# Side-chain changes in a nanobody modelled against a GYD domain protein

The target was the GYD domain-containing protein from Candidatus Lokiarchaeota archaeon.

Target sequence: MAYVVCMGSFPSHVGREVGKTFLKLEKLPDFVKTEHVFNTAAGDYIFFSIYKIEDESKYFEGLKAITKRYSGYMDIAGYKYTLYPVLEAKDALSMIGLG

Starting nanobody, numbered sequentially along the chain: QVQLQESGGGLEQAGDSLRLSCAASGLTLYNYFVGWFRQAPGKEREFVAYIISSIGFTYYTNSVKGRFTISRDNAKNTVYLQMNSLKPEDTAVYYCARSADAPRPEDEGYYDYWGQGTQVTVSS

The two are predicted to dock like this:
């Protein structure tokens, strides 16, 4: 299993445009699942999305599909996002020899 | 227990109004997508309306646009469907459903929690 996290924000006044853009997004591939989406509404909208790529042999295809999802928002002023390739803690600790 | 529970269904006359509620227990609606669907006798279940609860964005099927309004009360963990100018073709069992990610709100496959349904009957 591989995970990609998206963290971002947009001004509250573009929320309708963000919602309209969301309805135009292509479906993610079956091997990419949206694990969790978290939002808050305090001034700006801040979001955190967790994606699970269930087939690690297709990691690059999954990453491209997730990235393409966010490119649909490029014309919305003030929309910001960052994608983080992440490891589960057990895997990260194993790589640095803690254990 | 995790549950969605619809309420507010009943028998109405054409032109009347009715408000449905979808209350959640054991799960939150705030950071989620909530949809209303309906199933008339002998027909497939169809999409009615949805809301992105966090930002208040709403989307409606064409046959209800201008007559139905979806809204939320995050403090009560509840989503509402206000149905005005009811028509006999609105007769159906109405279901609410929750999804973490529904860019195609009419696609039932995105929704992982469903209520039991509430009957709405509209007579001429």
């Amino acid at each position: 299993m591989a995970y990609v996290v998206c963290m971002g924000s947009f001004p509250s006044h573009v929320g309708r445009e963000v919602g309209k853009t969301f309805l135009k997004l292509e479906k993610l591939p079956d091997f990419v699942k949206t694990e969790h989406v978290f939002n808050t509404a305090a001034g700006d909208y801040i979001f955190f999305s967790i994606y699970k790529i269930e087939d690690e042999s297709k990691y690059f295809e999954g990453l491209k599909a997730i990235t393409k999802r966010y490119s649909g928002y490029m014309d919305i002023a003030g929309y910001k996002y960052t994608l983080y390739p992440v490891l589960e803690a057990k895997d990260a600790l194993s790589m640095i020899g803690l254990g | 227990q995790v549950q969605l529970q619809e309420s507010g269904g009943g028998l109405e006359q054409a032109g009347d109004s009715l408000r449905l509620s979808c209350a959640a227990s054991g799960l939150t609606l705030y950071n989620y997508f909530v949809g209303w669907f309906r199933q008339a006798p002998g027909k497939e279940r169809e999409f009615v309306a949805y809301i992105i609860s966090s930002i208040g964005f709403t989307y409606y099927t064409n046959s209800v646009k201008g007559r139905f309004t979806i809204s939320r009360d995050n403090a009560k963990n509840t989503v509402y469907l206000q149905m005005n100018s009811l028509k006999p073709e609105d007769t159906a069992v109405y279901y609410c459903a929750r999804s973490a990610d529904a860019p195609r709100p009419e696609d039932e496959g995105y929704y992982d929690y469903w209520g039991q349904g509430t009957q709405v009957t509209v007579s001429s």

All structures and outcomes described here were computed, and none was measured in an experiment.

## CDR1 and CDR3 around the target's Phe22 and Leu25

The first mutant had glutamine in place of Phe33, a CDR1 residue whose ring rested against Phe22 on a target helix. The modelled interface improved greatly, and this mutant became the parent. Gln33 still touched Phe22, but the nearby binder residue Asn31 now lay against the target's Val37 and gained hydrogen bonds to the Val37 backbone and to Asn39. The binder's Asp101 lost a hydrogen bond to target Thr34. Removing the bulky ring probably let CDR1 settle more closely against the target strand.

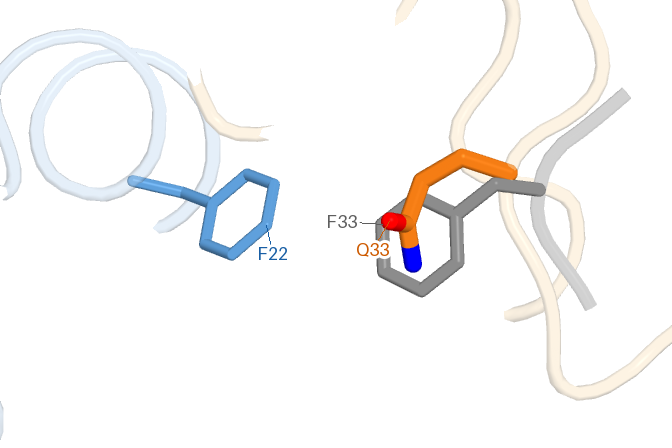
Glutamine (orange) in place of the binder's Phe33 (gray), with the target's Phe22 in blue. Each close-up shows one of several predicted models, with close polar atoms joined by dashes; the text goes by what most predictions agree on, which may be fewer bonds.

Next came serine in place of Arg104 in CDR3. The arginine lay against target Lys24 and hydrogen-bonded to the backbone of Leu23 and Leu25, where the helix runs out into a loop. This mutant ranked lower than the parent and was set aside. Ser104 made no lasting contact with the target, presumably being too short to reach the carbonyl oxygens that are typically exposed at the end of a helix.

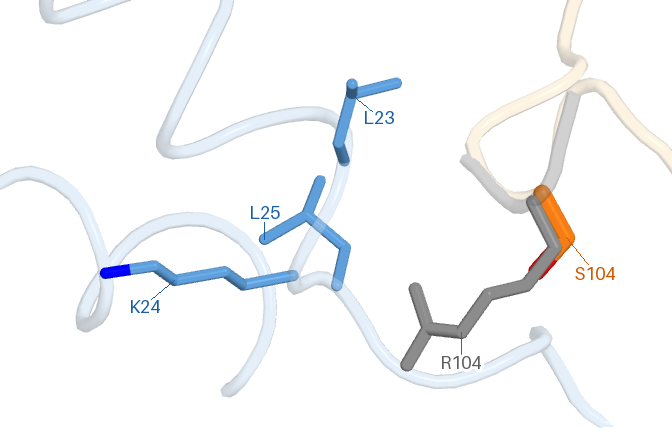
Serine in place of Arg104, with target residues Leu23, Lys24 and Leu25.

## CDR2 between strand and helix

In CDR2, asparagine was tried in place of Ser54, which touched Asn39 on the target strand. Predicted affinity decreased, so serine stayed. Asn54 kept the contact and added a hydrogen bond to Asn39, while the binder's Asn31 lost its own bond to that side chain. The two binder asparagines may have been competing for the same partner.

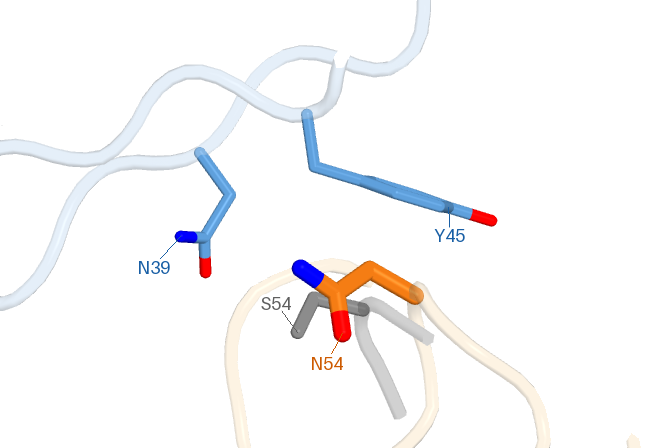
Asparagine in place of Ser54, beside the target's Asn39 and Tyr45.

Another mutant carried methionine in place of Phe57, whose ring lay along the target helix over Arg16, Gly19, Lys20 and Leu23. It underperformed the parent in silico. Met57 reached Arg16, Gly19 and Lys20 but not Leu23, and the binder's Tyr59 lost touch with Leu23 as well. A glycine leaves a shallow hollow on a helix surface, and a flat ring probably covered this one better than a thin, flexible chain could.

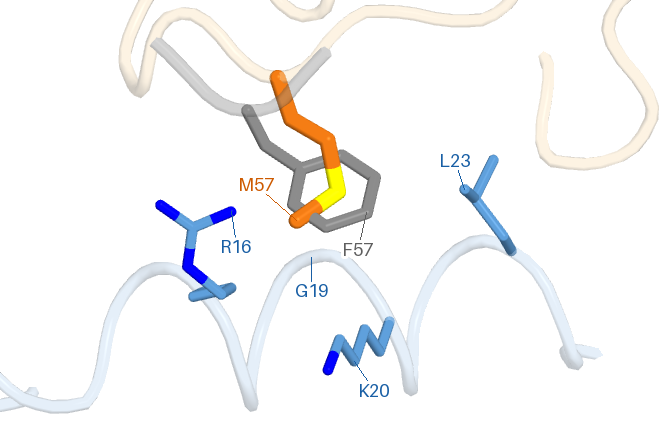
Methionine in place of Phe57, with Arg16, Gly19, Lys20 and Leu23 of the target.

## CDR3 at the end of the helix

The next change put glutamine in place of Tyr110, which leaned on Lys27 in the target loop following the helix. By the model, this mutant was more likely to bind, and it became the parent, now carrying Gln33 and Gln110. The new glutamine only grazed Lys27, but the lysine gained a salt bridge with the binder's Asp107 and a contact with its Pro103. The benefit seems to have been indirect, with removal of the ring freeing Lys27 to meet better partners.

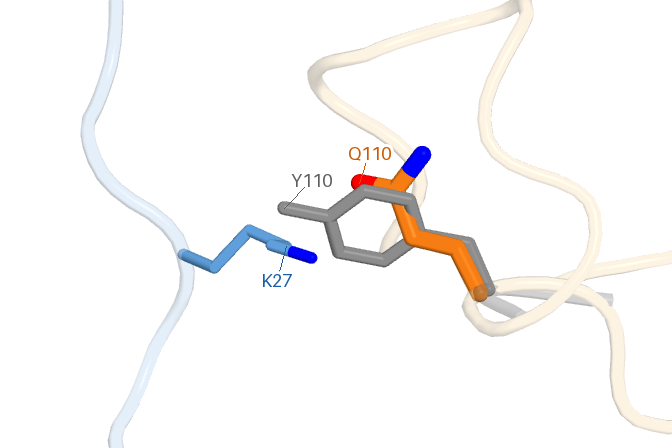
Glutamine in place of Tyr110, near the target's Lys27.

Leucine was then put in place of Pro105, which sat against target Leu23. The modelled interface deteriorated severely, and proline was retained. The nanobody could not be placed reliably on the target, so there were no new contacts to interpret. Since leucine is also nonpolar, what mattered may have been proline's compact shape or its restraint on the CDR3 backbone.

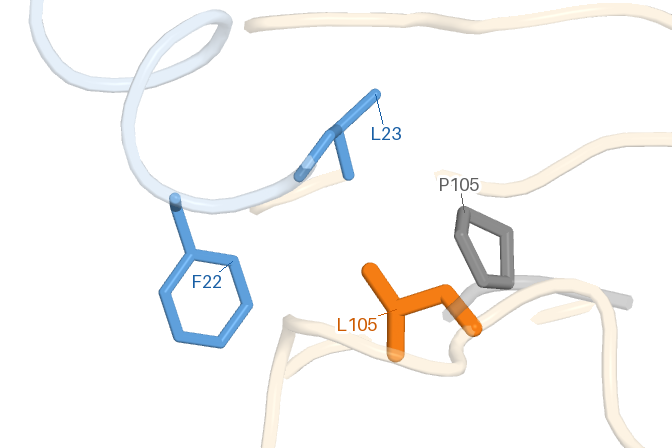
Leucine in place of Pro105, overlaid on the parent's pose, with target Phe22 and Leu23.

## Aromatic residues of CDR1 and CDR2

Back in CDR1, a mutant had histidine in place of Tyr30, which in the parent touched the target's Asn39. Predicted affinity was essentially unchanged, and the parent was kept. His30 made only a glancing contact with Asn39, and the binder's Ser54 lost its contact with the same residue. Neither of those contacts appears to have contributed much.

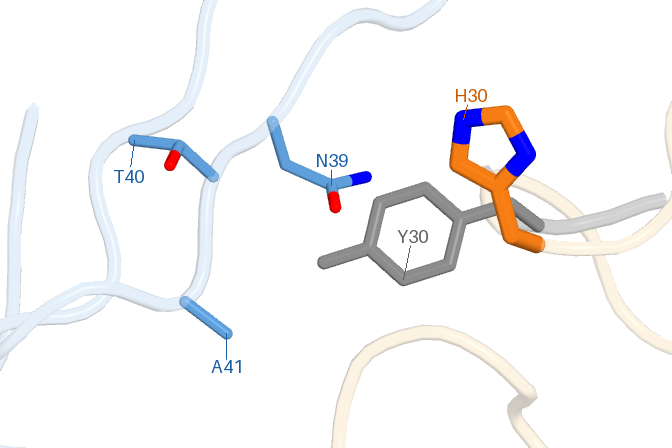
Histidine in place of Tyr30, alongside target residues Asn39, Thr40 and Ala41.

Tyrosine in place of Phe57 added a hydroxyl to the ring covering the target's Arg16, Gly19, Lys20 and Leu23. The mutant ranked about level with the parent and was not carried forward. Tyr57 preserved all of those contacts, and the binder's Asn31 picked up some packing against target Asn39. Taken with the methionine result, this suggested that the helix face suited an aromatic ring, with or without a hydroxyl.

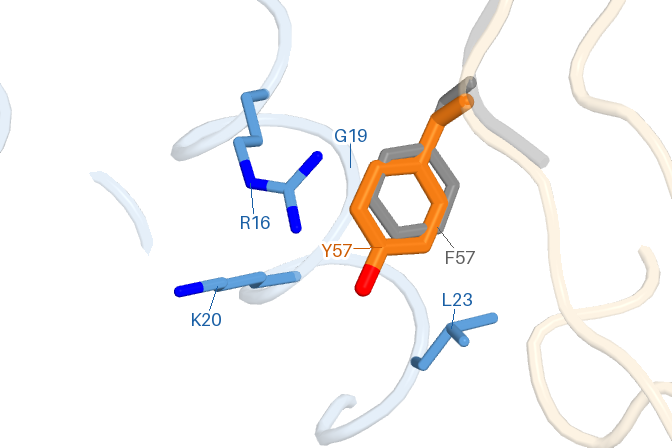
Tyrosine in place of Phe57, with the target's Arg16, Gly19, Lys20 and Leu23.

## The middle of CDR3

Leucine in place of Arg104 set a nonpolar side chain where the arginine had hydrogen-bonded to the backbone of target Leu23 and Leu25. Predicted affinity decreased sharply, and the change was dropped. No dependable arrangement of the complex emerged. A leucine side chain cannot donate hydrogen bonds, and its hydrophobic bulk was apparently no substitute for them.

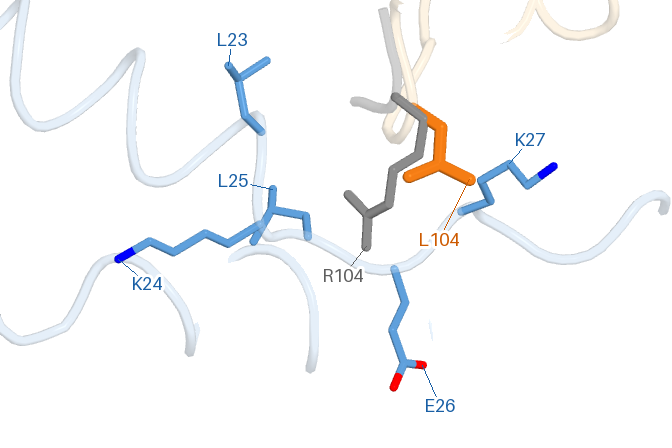
Leucine in place of Arg104, laid onto the parent's pose beside target residues Leu23 through Lys27.

One position earlier, glycine went in place of Pro103, which nestled against the target's Phe22 and Lys27. This mutant ranked far below the parent. Gly103 formed a backbone-to-backbone hydrogen bond with Phe22, and the binder's Ala102 came to rest on that residue. New hydrogen bonds also joined binder Asp101 to the backbone of target Leu28, and the backbone of binder Ser54 to target Tyr45. In CDR1, however, Tyr30 left the target's Asn39, and Asn31 lost both its contact with Phe38 and its bond to the Asn39 backbone. A more flexible CDR3 may have shifted the whole nanobody, gaining contacts at the expense of more valuable ones along the strand.

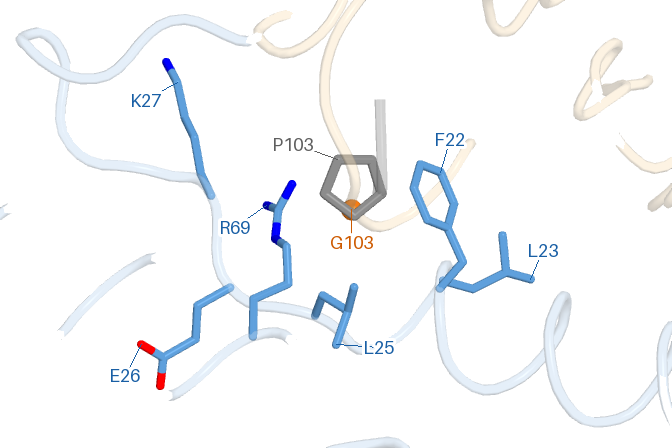
Glycine in place of Pro103, with target residues including Phe22, Leu23, Lys27 and Arg69.

Phenylalanine was tried in place of Asp101, the salt-bridge partner of the target's Arg69. The model made this mutant much less likely to bind, so aspartate remained. It offered no trustworthy position for the nanobody. Loss of the charge pair was a plausible cause, although the large ring might also have been hard to accommodate.

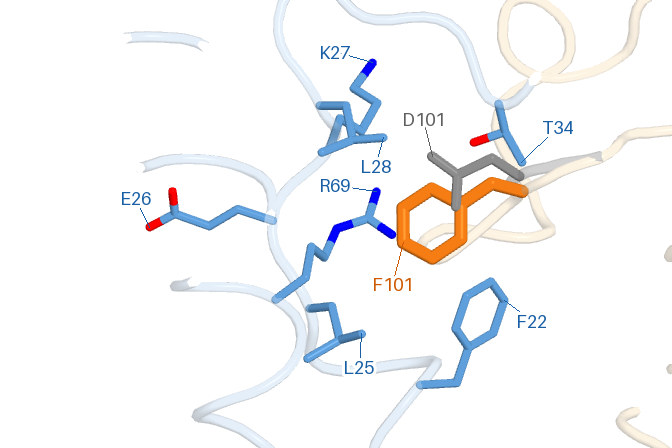
Phenylalanine in place of Asp101, superimposed on the parent's pose, with target residues including Phe22, Leu28, Thr34 and Arg69.

Glycine in place of Arg104 removed the side chain that reached the target backbone at Leu23 and Leu25. In silico, the mutant underperformed the parent by a wide margin. Its placement on the target was too uncertain to read contacts from. Serine, leucine and glycine all lack arginine's long reach and hydrogen-bonding tip, which likely explains their shared direction, though the contacts did not show why serine cost less.

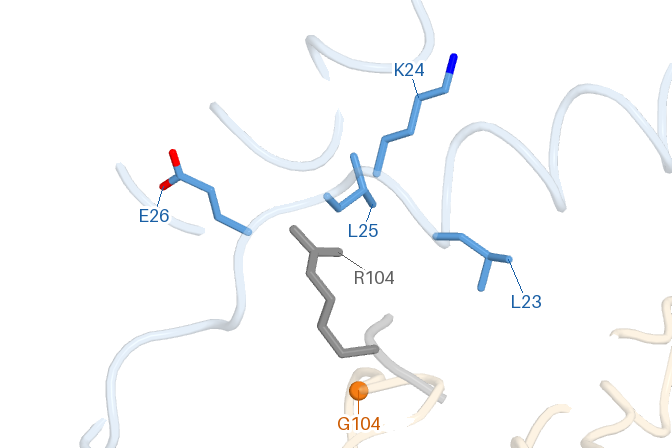
Glycine in place of Arg104, overlaid on the parent's pose, with target Leu23, Lys24, Leu25 and Glu26.

## The target's strands and Arg69

A further CDR1 mutant had isoleucine in place of Asn31. The asparagine lay against target Val37 and Phe38, hydrogen-bonding to the backbone of Val37 and Asn39 and to the Asn39 side chain. The modelled interface deteriorated greatly, and the parent stood. Ile31 merely touched Asn39, while the binder's Tyr30 and Ser54 both came away from it. An amide can donate and accept hydrogen bonds, much as a neighbouring strand would, and a hydrocarbon of similar size probably left CDR1 without that anchor.

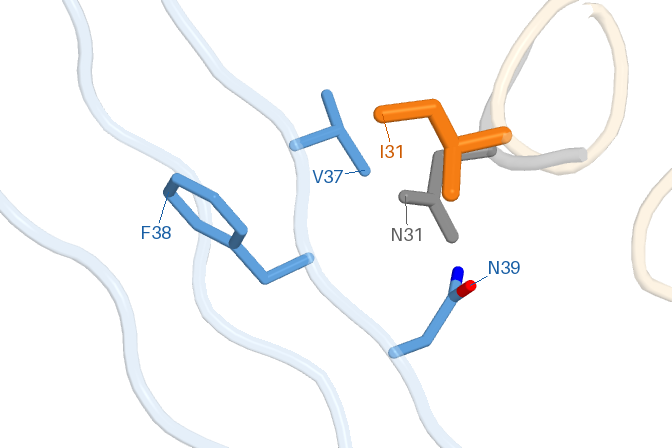
Isoleucine in place of Asn31, with the target's Val37, Phe38 and Asn39.

In CDR2, phenylalanine was put in place of Ser54, whose small side chain touched only Asn39 of the target. The mutant outperformed the parent in silico and replaced it, adding Phe54 to the glutamines at 33 and 110. The ring spread across target Asn39, Thr40 and Tyr45, and the binder's Asn31 gained packing against Asn39. Unlike asparagine at this position, phenylalanine seems to have covered more of the strand surface without disturbing the hydrogen bonds of Asn31.

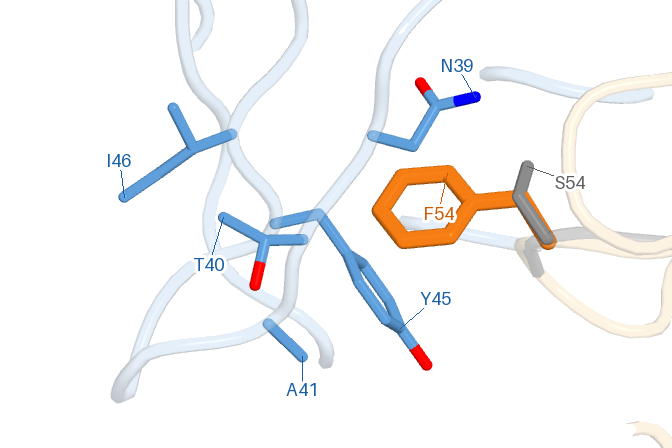
Phenylalanine in place of Ser54, with target residues Asn39, Thr40, Ala41, Tyr45 and Ile46.

On this parent, isoleucine was tried in place of Asp101, which still paired with the target's Arg69. There was a large decrease in predicted affinity, and the change was discarded. The model settled on no convincing complex. With a branched aliphatic residue faring as poorly as an aromatic one, the missing negative charge looked a likelier explanation than ring size.

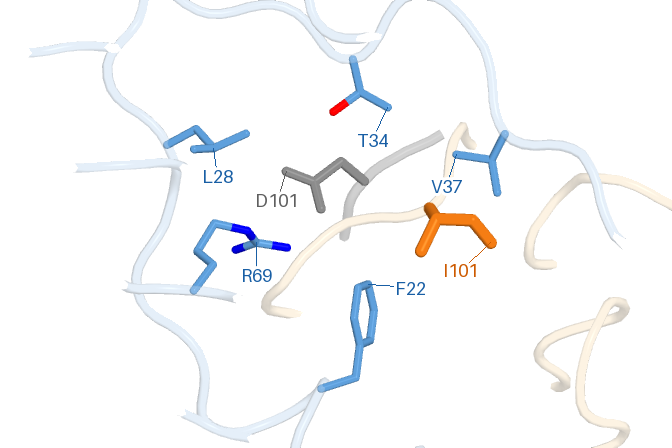
Isoleucine in place of Asp101, laid onto the parent's pose among target Phe22, Leu28, Thr34, Val37 and Arg69.

Leucine in place of Phe54 exchanged the ring lying over target Asn39, Thr40 and Tyr45 for an aliphatic side chain. This mutant ranked lower, and phenylalanine was kept. Leu54 touched Asn39 and Tyr45 but missed Thr40, and a new contact between the binder's Ile55 and target Gly15 did not make up the difference. The breadth of the ring probably mattered as well as its hydrophobicity.

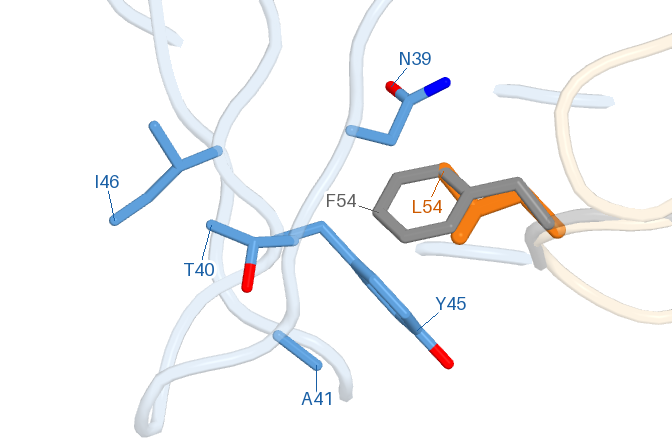
Leucine in place of Phe54, with Asn39, Thr40, Ala41, Tyr45 and Ile46 of the target.

## The interface as a whole

The best design had glutamine in place of Phe33, phenylalanine in place of Ser54 and glutamine in place of Tyr110. It ranked far higher than the starting nanobody, and its interface was predicted with confidence.

Final sequence: QVQLQESGGGLEQAGDSLRLSCAASGLTLYNYQVGWFRQAPGKEREFVAYIISFIGFTYYTNSVKGRFTISRDNAKNTVYLQMNSLKPEDTAVYYCARSADAPRPEDEGQYDYWGQGTQVTVSS

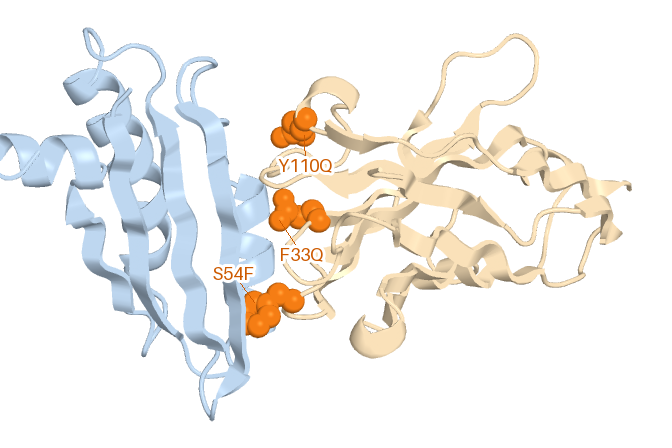
The final complex, with the target in pale blue, the binder in pale orange and the side chains that differ from the start as orange spheres.

Along the target's strands, the predictions favored an asparagine at binder position 31 to hydrogen-bond with the backbone of Val37 and Asn39, and a broad aromatic ring at 54 to cover Asn39, Thr40 and Tyr45. On the target helix they favored phenylalanine or tyrosine at 57 over Gly19, with the binder's Tyr50, Tyr59 and Pro105 gathered around target Leu23. In CDR3 they favored prolines at 103 and 105, an arginine at 104 to reach the backbone at the helix end, and an aspartate at 101 to pair with target Arg69. At 33 and 110, glutamine was preferred to the original rings, apparently because it let the binder's Asn31 engage the strand and its Asp107 pair with target Lys27.

The changes to avoid, by these predictions, were nonpolar replacements for the binder's Asn31, Asp101 or Arg104, shortening of Arg104, and loss of Pro103 or Pro105. Non-aromatic side chains at 54 and 57 were also disfavored, including an amide at 54 that may compete with Asn31.